The target was a putative phage metallopeptidase domain-containing protein. Its binding site lay almost entirely in loops, combining an internal segment of the chain with the C-terminal tail.

Target sequence: MKGASFDFCHAIRRLCDDLTIRLPEFRHIDMDQVAIGFAQARRSVPYGLQAKLTPMRFENGNLVTRRGRHNWTIRRLFAGEQEILYILTFYLPRFQEQTFREKLITICHELYHISADFNGDIRRLGGRYHVHSHSQNEYDRQMGEFVDQYLKLNPPKELCHFLNFNFRQLEQEYGSVVGLKIPIPKMLRIPDLRTA

Starting nanobody (VHH): QVQLVESGGGLVQAGGSLRLSCAASGYTSGILVMGWFRQAPGKEREGVAAMLVDPIFTLYADSVKGRFTISRDKGKNTVYLQMDSLKPEDTATYYCAAADPNYPKSKWQHWGQGTQVTVSS

Computed backbone of the complex, before any changes:
């Protein structure tokens, strides 16, 4: 397979497309409005990001938010005519060094951060009471249940096949690992009417 | 690079209306926000209204809320200021301004030459 390459972002997209079709908890997600990219992780840190979901909107899907005395926005991104509401970034090799199950949990975890309204905001738990009832361990267990549910539905085996490899094994099997690098947009401060 | 040209100013009696226009030309692709400022003789320039060029957000000075409306023309780089229920204290030179956040920090970088609005008693 020398000269061949593995398109990591395409593999993730195919898997996420299937996840969002098969799992009721993710059916509100339109993967055409989610951009998928990768970034290189810093080497050998015991803790760090395996993946990250970046929302392209603020509270309630608003394009503008107020922080202190200033208004802030994010420049919108488009793929053709499709507005991108979320950027899903995987940190390599760190993501790929996880176990098969951990990789699926990571993917479900990031998709679950997408607002139930699919409006470019993150998921927000209802009421103050619900916020206090969730812990990291309970959250990870819930994602594990989603993974178990998905696998019981017997998805096409080729969609998850790449998850069986660590990063070196992917390189050995395919020659190189390629994908899209997507710059994360910065918040932009909107000028104040008081400043001329 | 960016040129802003105002029009629509004039003389009007108190209680009347005017509509100002600002046409932007040149390299406009980086502009995020367009707005209106005004300056009366002997006074500091003050902001009146602003909007994102992508049209979901507007700001107004308290003194004009409910009386002035900022809007834009789809497919053109033109913004408008509809001024209703005009008062003598609205008399000023009105300037169009534009901001591109890629330039120095949250400032209005582009300015028109101004158009005079005079509201008589």
């Amino acid at each position: 397979m020398k000269g061949a390459s593995f398109d990591f972002c395409h593999a993730i997209r195919r898997l996420c497309d299937d996840l969002t079709i098969r799992l009721p908890e993710f059916r509100h997600i339109d993967m055409d409005q989610v951009a998928i990219g990768f970034a290189q992780a810093r080497r050998s840190v015991p803790y760090g990001l395996q993946a990250k979901l970046t929302p392209m909107r603020f509270e309630n899907g608003n394009l503008v938010t107020r922080r202190g005395r200033h208004n802030w926005t994010i420049r919108r991104l488009f793929a053709g005519e499709q507005e991108i509401l979320y950027i899903l970034t995987f940190y390599l090799p760190r993501f790929q060094e996880q176990t098969f199950r951990e990789k699926l949990i990571t993917i479900c975890h990031e998709l679950y951060h997408i607002s139930a309204d699919f409006n470019g905001d993150i998921r927000r738990l209802g009421g103050r009471y619900h916020v206090h009832s969730h812990s990291q361990n309970e959250y990870d267990r819930q994602m594990g249940e989603f993974v178990d549910q998905y696998l019981k539905l017997n998805p096409p085996k080729e969609l998850c096949h790449f998850l069986n490899f660590n990063f070196r094994q992917l390189e050995q099997e395919y020659g190189s690992v390629v994908g899209l690098k997507i710059p994360i947009p910065k918040m932009l401060r909107i000028p104040d009417l008081r400043t001329a | 690079q960016v040129q802003l040209v105002e029009s629509g100013g004039g003389l009007v009696q108190a209680g009347g209306s005017l509509r100002l226009s600002c046409a932007a030309s040149g390299y406009t692709s980086g502009i995020l926000v367009m707005g209106w400022f005004r300056q009366a003789p002997g006074k500091e320039r003050e902001g009146v209204a602003a909007m994102l060029v992508d049209p979901i957000f507007t700001l107004y000075a308290d003194s004009v809320k409910g009386r002035f409306t900022i809007s834009r023309d789809k497919g053109k780089n033109t913004v408008y200021l509809q001024m209703d229920s005009l008062k003598p204290e609205d008399t000023a030179t009105y300037y169009c301004a534009a901001a591109d956040p890629n330039y120095p920090k949250s400032k209005w970088q582009h300015w028109g030459q101004g158009t005079q609005v005079t509201v008589s008693s």

Numbering is sequential along each chain and follows no antibody scheme. All structures and binding effects described here were computed, and none was measured.

In the starting model, the binder's CDR1 and CDR2 met target L63, V64, R75 and R76, while CDR2, CDR3 and framework residues held the tail from R189 to A196. Each step edited the binder's running best and was compared with it, and edits were carried forward only when the modelled interface improved.

Step 1 was L32→T + W108→I. L32 in CDR1 grazed target T73 and L188, while W108 in CDR3 rested on target P191 and hydrogen-bonded to the backbone of D192 and T195. The modelled interface deteriorated sharply. The binder could not be placed reliably, possibly because the smaller side chains left the tail unsupported.

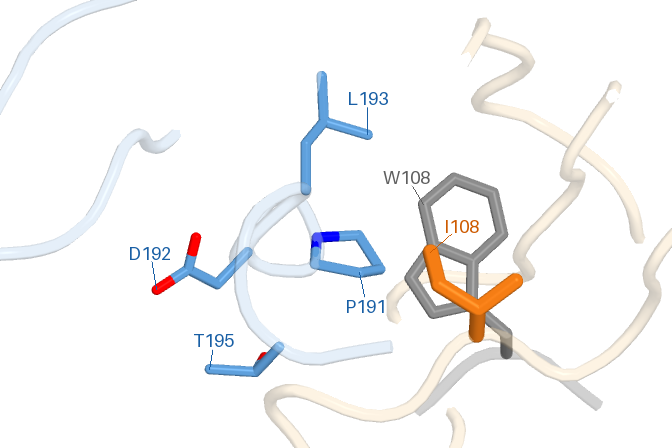
W108→I beside target P191, D192, L193 and T195, with the old side chain gray, the new one orange and target residues blue. Dashes in these pictures mark polar contacts in a single prediction; only those that persist from model to model count as bonds in the text.

Step 2 combined L52→V + D54→H + P101→R. In CDR2, L52 lay against target I190 and D54 formed a salt bridge with target R76; P101 in CDR3 brushed target L188. The modelled interface deteriorated. No dependable pose emerged, though removing the acid opposite R76 was one plausible cause.

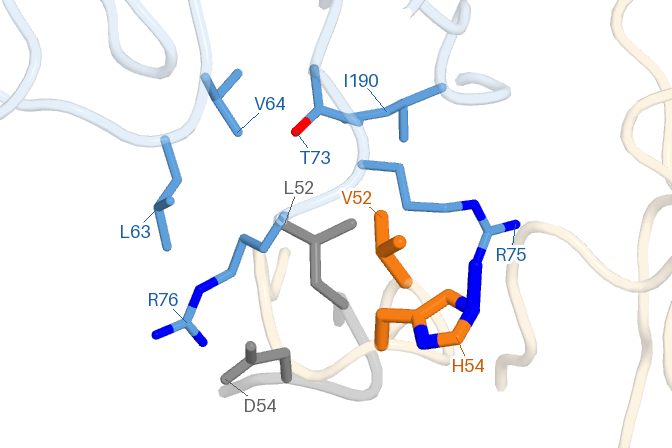
L52→V + D54→H with target T73, R75, R76 and I190.

Step 3 made W108→Y alone, replacing the tryptophan that covered target P191 and bonded to the backbone of D192 and T195. The modelled interface improved, and Y108 entered the running best. Tyrosine kept the P191 contact without the hydrogen bonds, suggesting that these were dispensable. The contacts did not explain the gain itself.

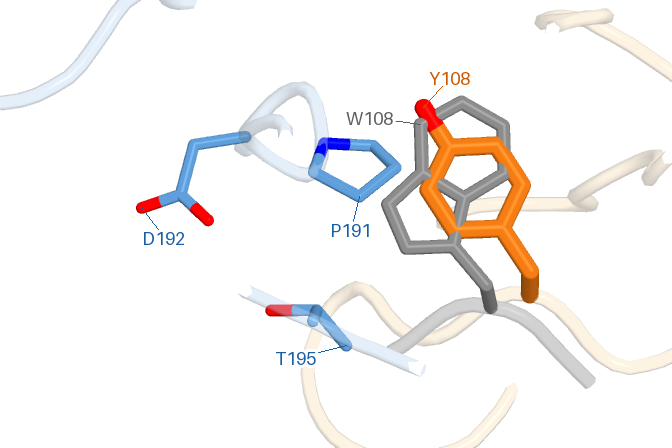
W108→Y with target P191, D192 and T195.

In step 4, L59→E changed a CDR2 leucine that sat against target L193. This made the modelled interface deteriorate. E59 still reached L193, but binder G30, V33 and F37 lost contacts with target R75, P191 and T195, respectively. A carboxylate probably suited this nonpolar spot poorly.

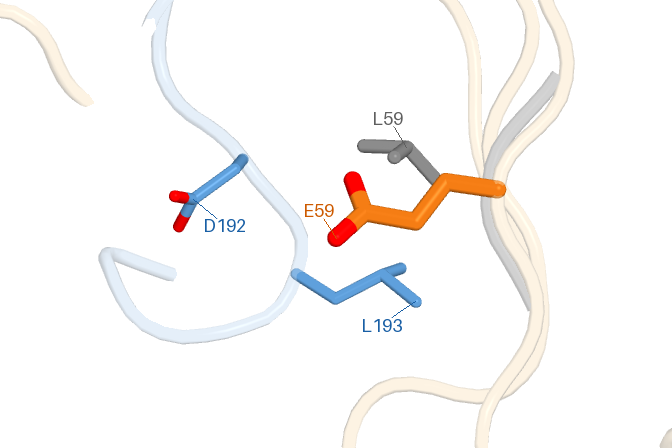
L59→E with target D192 and L193, the old binder overlaid on the new pose.

Step 5 paired L32→Y + K107→E. L32 leaned on target T73 and L188, and K107 in CDR3 only skimmed target P191 and T195. The modelled interface improved, so both edits were kept. Y32 spread over target L188, R189 and P191 and hydrogen-bonded to the R189 backbone. E107 touched R189 and P191 and formed a salt bridge with R189, although it lay near the like charge of target D192. Binder L52 and P55 also gained contact with target T73 and L63, respectively. Either the broader ring or the charge reversal could have been responsible.

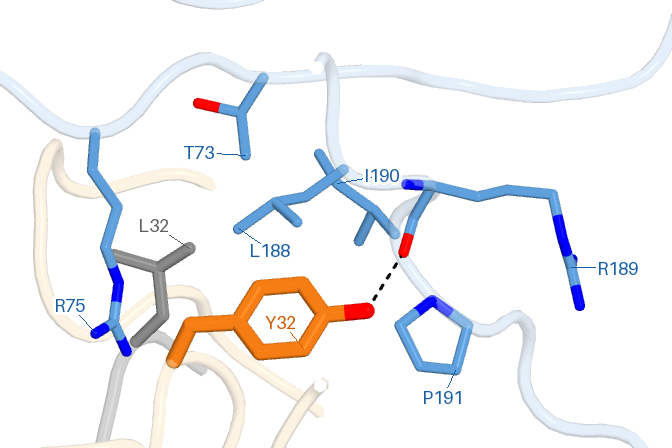
L32→Y with target T73, L188, R189 and P191.

Step 6 introduced E107→V + Y108→W. E107 paired with target R189, and both old residues contacted target P191. A large deterioration of the modelled interface followed. V107 made no lasting contact, while W108 lay on P191 and bonded to the backbone of target D192. Undoing step 3 probably contributed, and losing the salt bridge may have added to the cost.

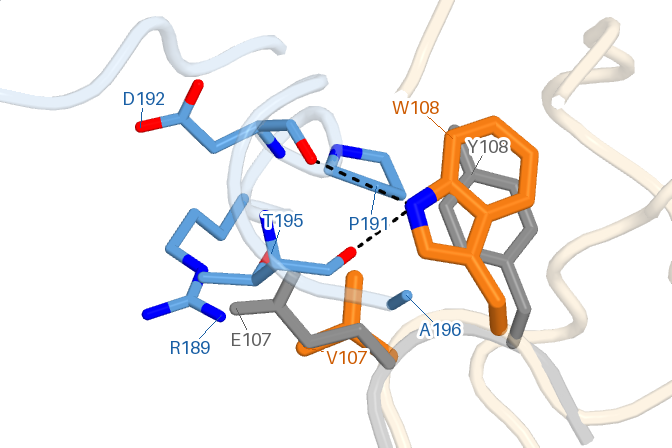
E107→V + Y108→W with target R189, P191 and D192.

Step 7 was A50→L + Y108→F. A50 in CDR2 scarcely reached target L193, and Y108 covered target P191. The modelled interface deteriorated greatly. L50 now pressed against L193 and F108 stayed on P191, but binder F57 lost target N71. Crowding by leucine and removal of the tyrosine hydroxyl were both possible causes.

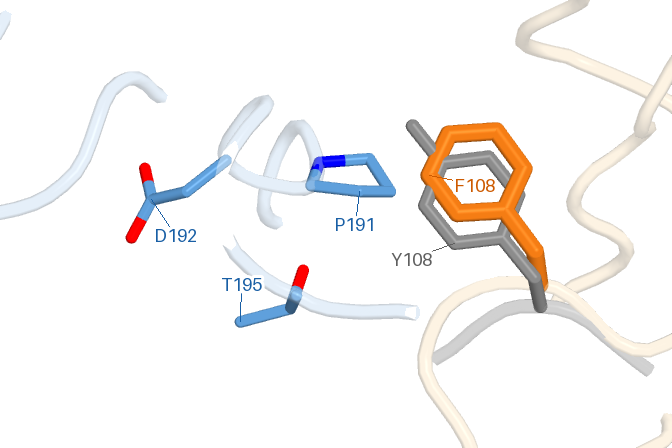
Y108→F with target P191, D192 and T195.

In step 8, S29→K + Y32→N altered CDR1, where the S29 backbone bonded to target R75 and Y32 spanned target L188, R189 and P191. The modelled interface deteriorated markedly. Neither new residue held a steady contact, and binder G30 lost its backbone bond to R75. Asparagine was probably too small to replace the ring, and lysine may have been unwelcome near an arginine.

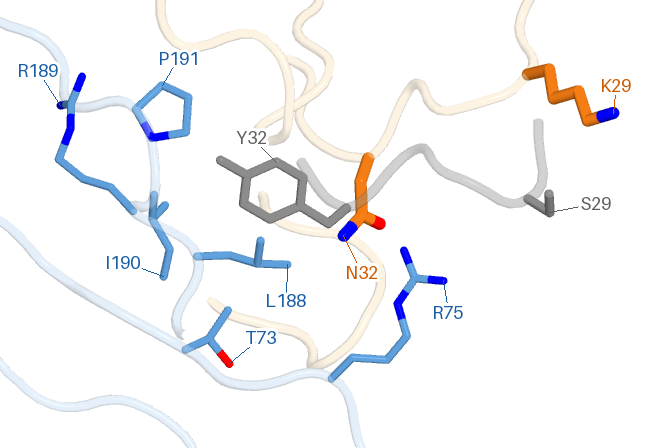
S29→K + Y32→N with target R75, L188, R189 and P191.

Step 9 joined G30→Y + L52→T. The G30 backbone bonded to target R75, and L52 touched target T73 and I190. Together, the edits made the modelled interface deteriorate severely. Y30 kept the bond and binder E107 gained one to the backbone of target D192, but T52 reached only I190. Reduced nonpolar cover at 52 or added bulk at 30 might have accounted for the result.

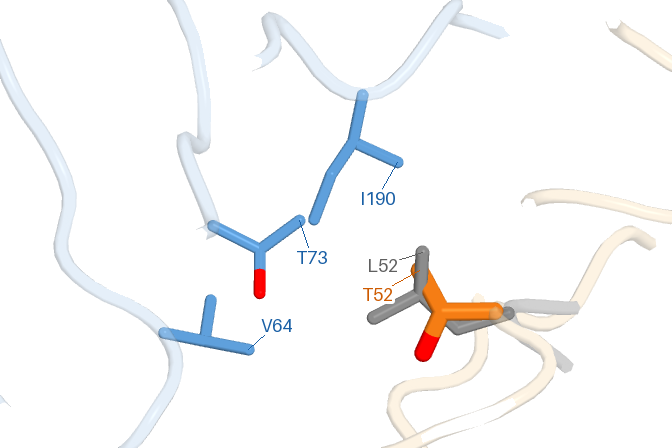
L52→T with target V64, T73 and I190.

Step 10 comprised I31→Q + L52→R + P55→V. The I31 backbone bonded to target R75, L52 contacted target T73 and I190, and P55 lay against target L63 and V64. The modelled interface deteriorated steeply. With no reliable pose, the cause was uncertain, but arginine plausibly fitted badly into a largely nonpolar patch near the target's own arginines.

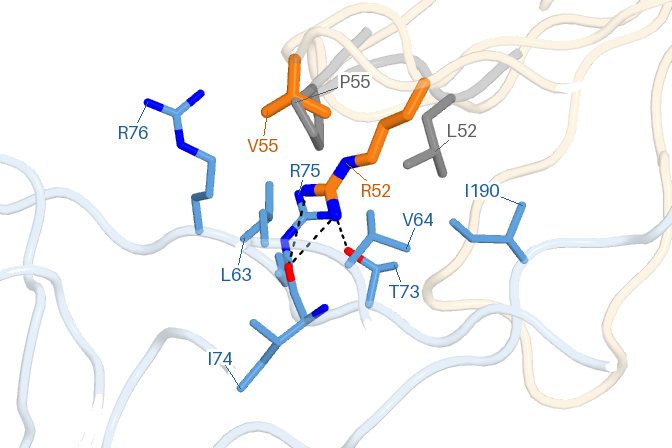
L52→R + P55→V with target L63, V64, T73, R75, R76 and I190.

Step 11 applied Y32→E + L59→N to residues holding the target's tail, Y32 at L188, R189 and P191, and L59 at L193. The modelled interface deteriorated substantially, and the pose shifted. E32 formed a salt bridge with target R75, N59 bonded to the P191 backbone, and binder G47 lost its backbone pairing with L193. The new polar contacts apparently could not replace the original hold on the tail.

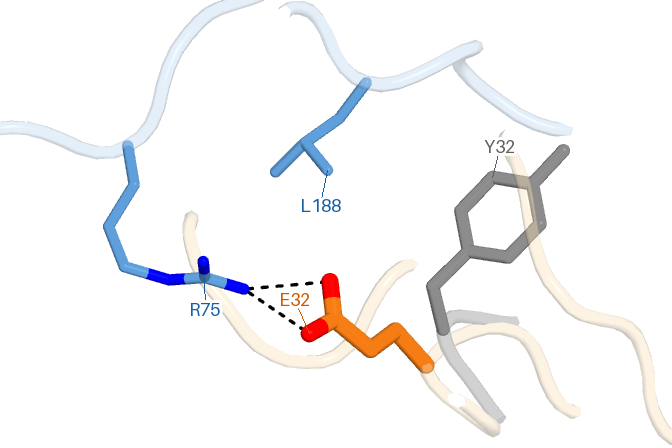
Y32→E with target R75 and L188, the old binder overlaid on the new pose.

Step 12 was the single edit I31→T, at a CDR1 residue whose backbone bonded to target R75. The modelled interface deteriorated sharply. T31 had no stable contact, binder G30 lost its bond to R75, and Y32 lost both target L188 and its bond to the R189 backbone. The isoleucine side chain had therefore probably helped to position the loop.

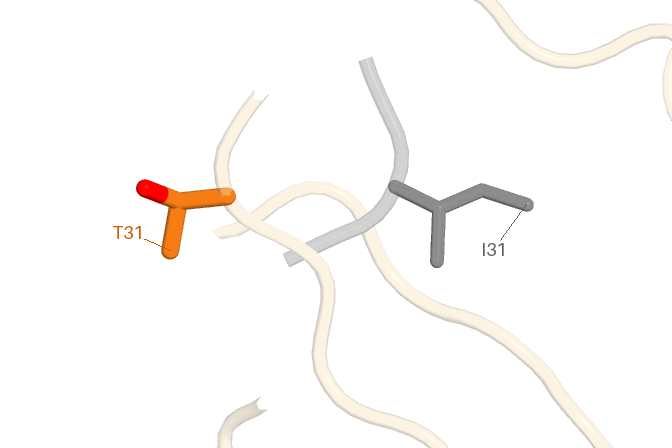
I31→T, with the old binder overlaid on the new pose and no target residue near enough to draw.

In step 13, D54→Q replaced the aspartate paired with target R76. The modelled interface deteriorated. Q54 still lay against R76 but, being neutral, formed no salt bridge, which suggested that the negative charge mattered here.

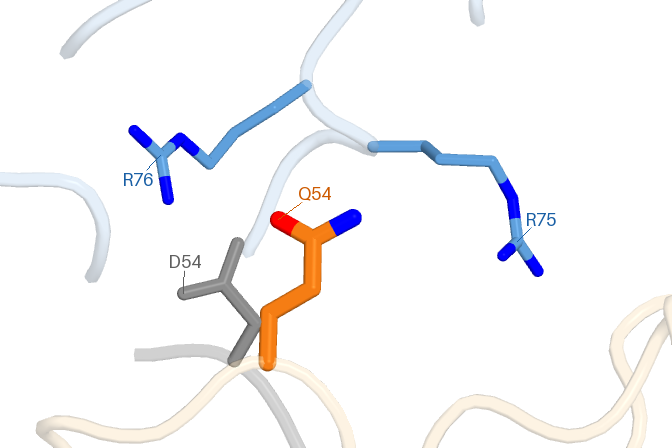
D54→Q with target R75 and R76.

Step 14 brought Y32→F + E107→D + Y108→F. All three old residues touched target P191; Y32 also bonded to the backbone of target R189, and E107 paired with its side chain. The modelled interface deteriorated by a wide margin. Both rings kept their packing and D107 kept the salt bridge, but D107 no longer lay along R189 and F32 lacked the hydrogen bond. The missing hydroxyls were a likely cause, though inseparable from the shortened acid.

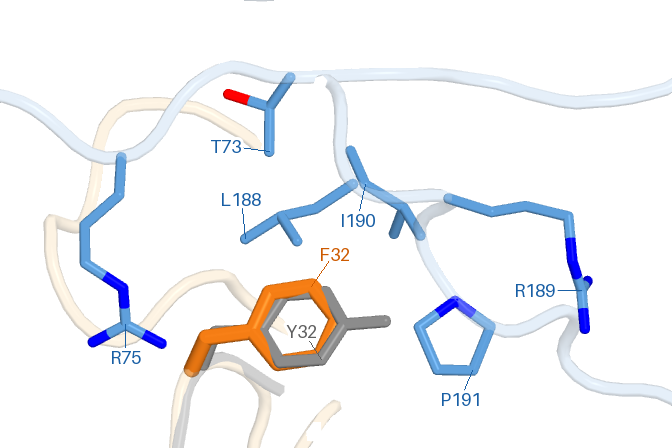
Y32→F with target L188, R189, I190 and P191.

Step 15 changed CDR3 through P101→S + K105→T + S106→G. P101 rested on target L188, whereas K105 and S106 had no consistent partner. The modelled interface improved, giving a new running best. S101 retained L188, T105 contacted L188 and R189 and bonded to the R189 backbone, and G106 paired with R189 backbone to backbone. Binder E107 lost its salt bridge and P191 packing, but also its closeness to target D192. Smaller or more flexible residues may have let the loop settle along the tail's main chain.

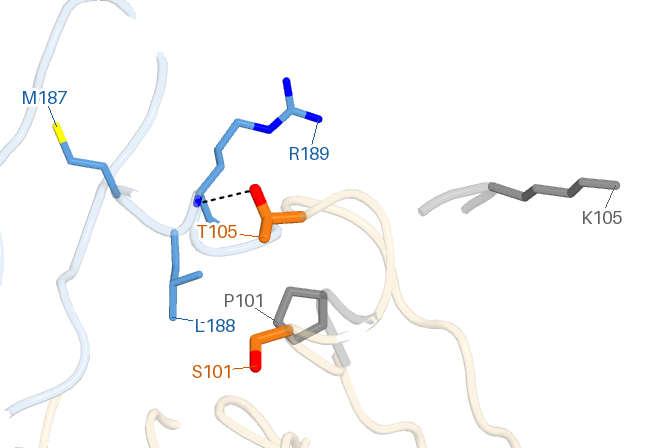
P101→S + K105→T with target M187, L188 and R189.

Step 16 was Y32→P + D54→I + L59→I. Y32 covered target L188, R189 and P191, D54 paired with target R76, and L59 met target L193. The modelled interface deteriorated heavily, leaving no trustworthy pose. Losing the aromatic ring and the acid together probably weakened the predicted hold on both parts of the site.

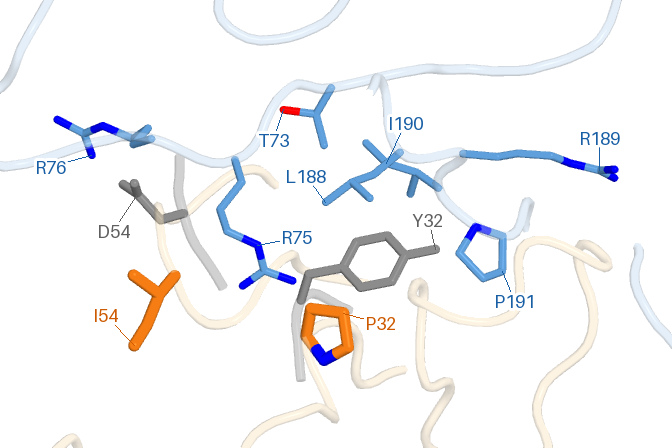
Y32→P + D54→I with target R75, R76, L188, R189 and P191.

In step 17, Y32→L + E107→K restored two starting residues. Y32 lay along the tail and bonded to target R189, while E107 only grazed target P191. The modelled interface deteriorated greatly. L32 returned to target T73 and L188, and K107 remained peripheral. Binder Y108 gained a bond to the P191 backbone, but I31 lost its bond to target R75, and T105 lost L188 and its R189 bond. Since E107 had made little contact, losing the tyrosine seemed the likelier cause.

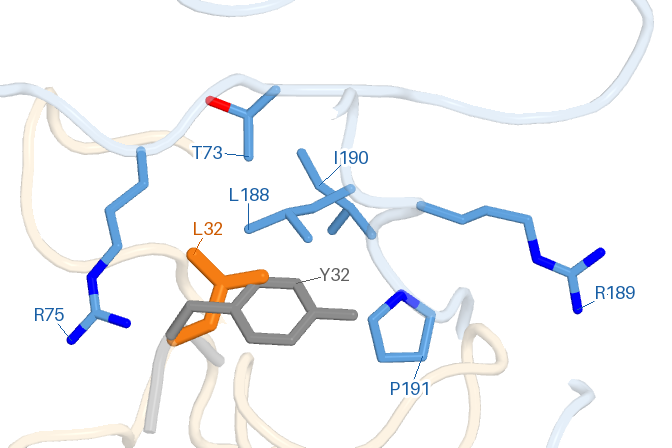
Y32→L with target T73, L188, R189 and P191.

Step 18 combined G30→S + P55→G. G30 lightly touched target R75, and P55 sat against target L63. The modelled interface improved, and both edits were retained. S30 and G55 merely brushed those partners, but binder L52 gained L63. D54 moved its salt bridge from target R76 to R75 and gained a backbone hydrogen bond to R76, while I31 lost its bond to R75. Glycine may have freed CDR2 to rearrange, although neither edit was tested alone.

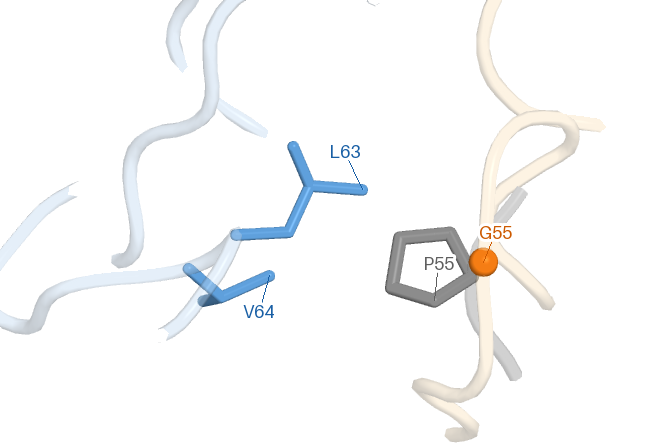
P55→G with target L63 and V64.

The design from step 18 was the best overall, with a confidently modelled interface that had improved greatly over the start. It carried G30→S + L32→Y + P55→G + P101→S + K105→T + S106→G + K107→E + W108→Y.

Final sequence: QVQLVESGGGLVQAGGSLRLSCAASGYTSSIYVMGWFRQAPGKEREGVAAMLVDGIFTLYADSVKGRFTISRDKGKNTVYLQMDSLKPEDTATYYCAAADSNYPTGEYQHWGQGTQVTVSS

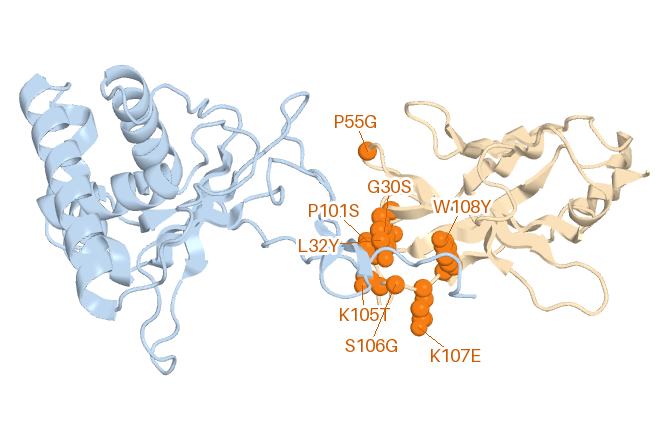
The whole final complex, with the target pale blue, the binder pale orange and side chains that differ from the start as orange spheres.

The predictions favored a binder that covered the nonpolar side chains of the target's tail while hydrogen-bonding to its backbone. Tyrosine was preferred at binder 108, over target P191, and at 32, where it offered both a ring and a bond to target R189, although 32 was never edited alone. Binder S101, T105 and G106 were favored as a group beside target L188 and R189, as were S30 and G55 as a pair. E107 was retained, but its salt bridge appeared dispensable.

Elsewhere, the predictions favored an acid at binder 54, facing target R75 and R76, leucines at 52 and 59, against target I190 and L193, and isoleucine at 31, probably to support CDR1. Binder V33, F37, G47, F57, A99 and W111 also carried the interface but were never varied. The clearest changes to avoid were neutralizing 54, placing an acid at 59 and substituting threonine at 31. On the weaker evidence of combined edits, the predictions also disfavored shrinking or charging 52, replacing Y32 and removing the hydroxyl of Y108.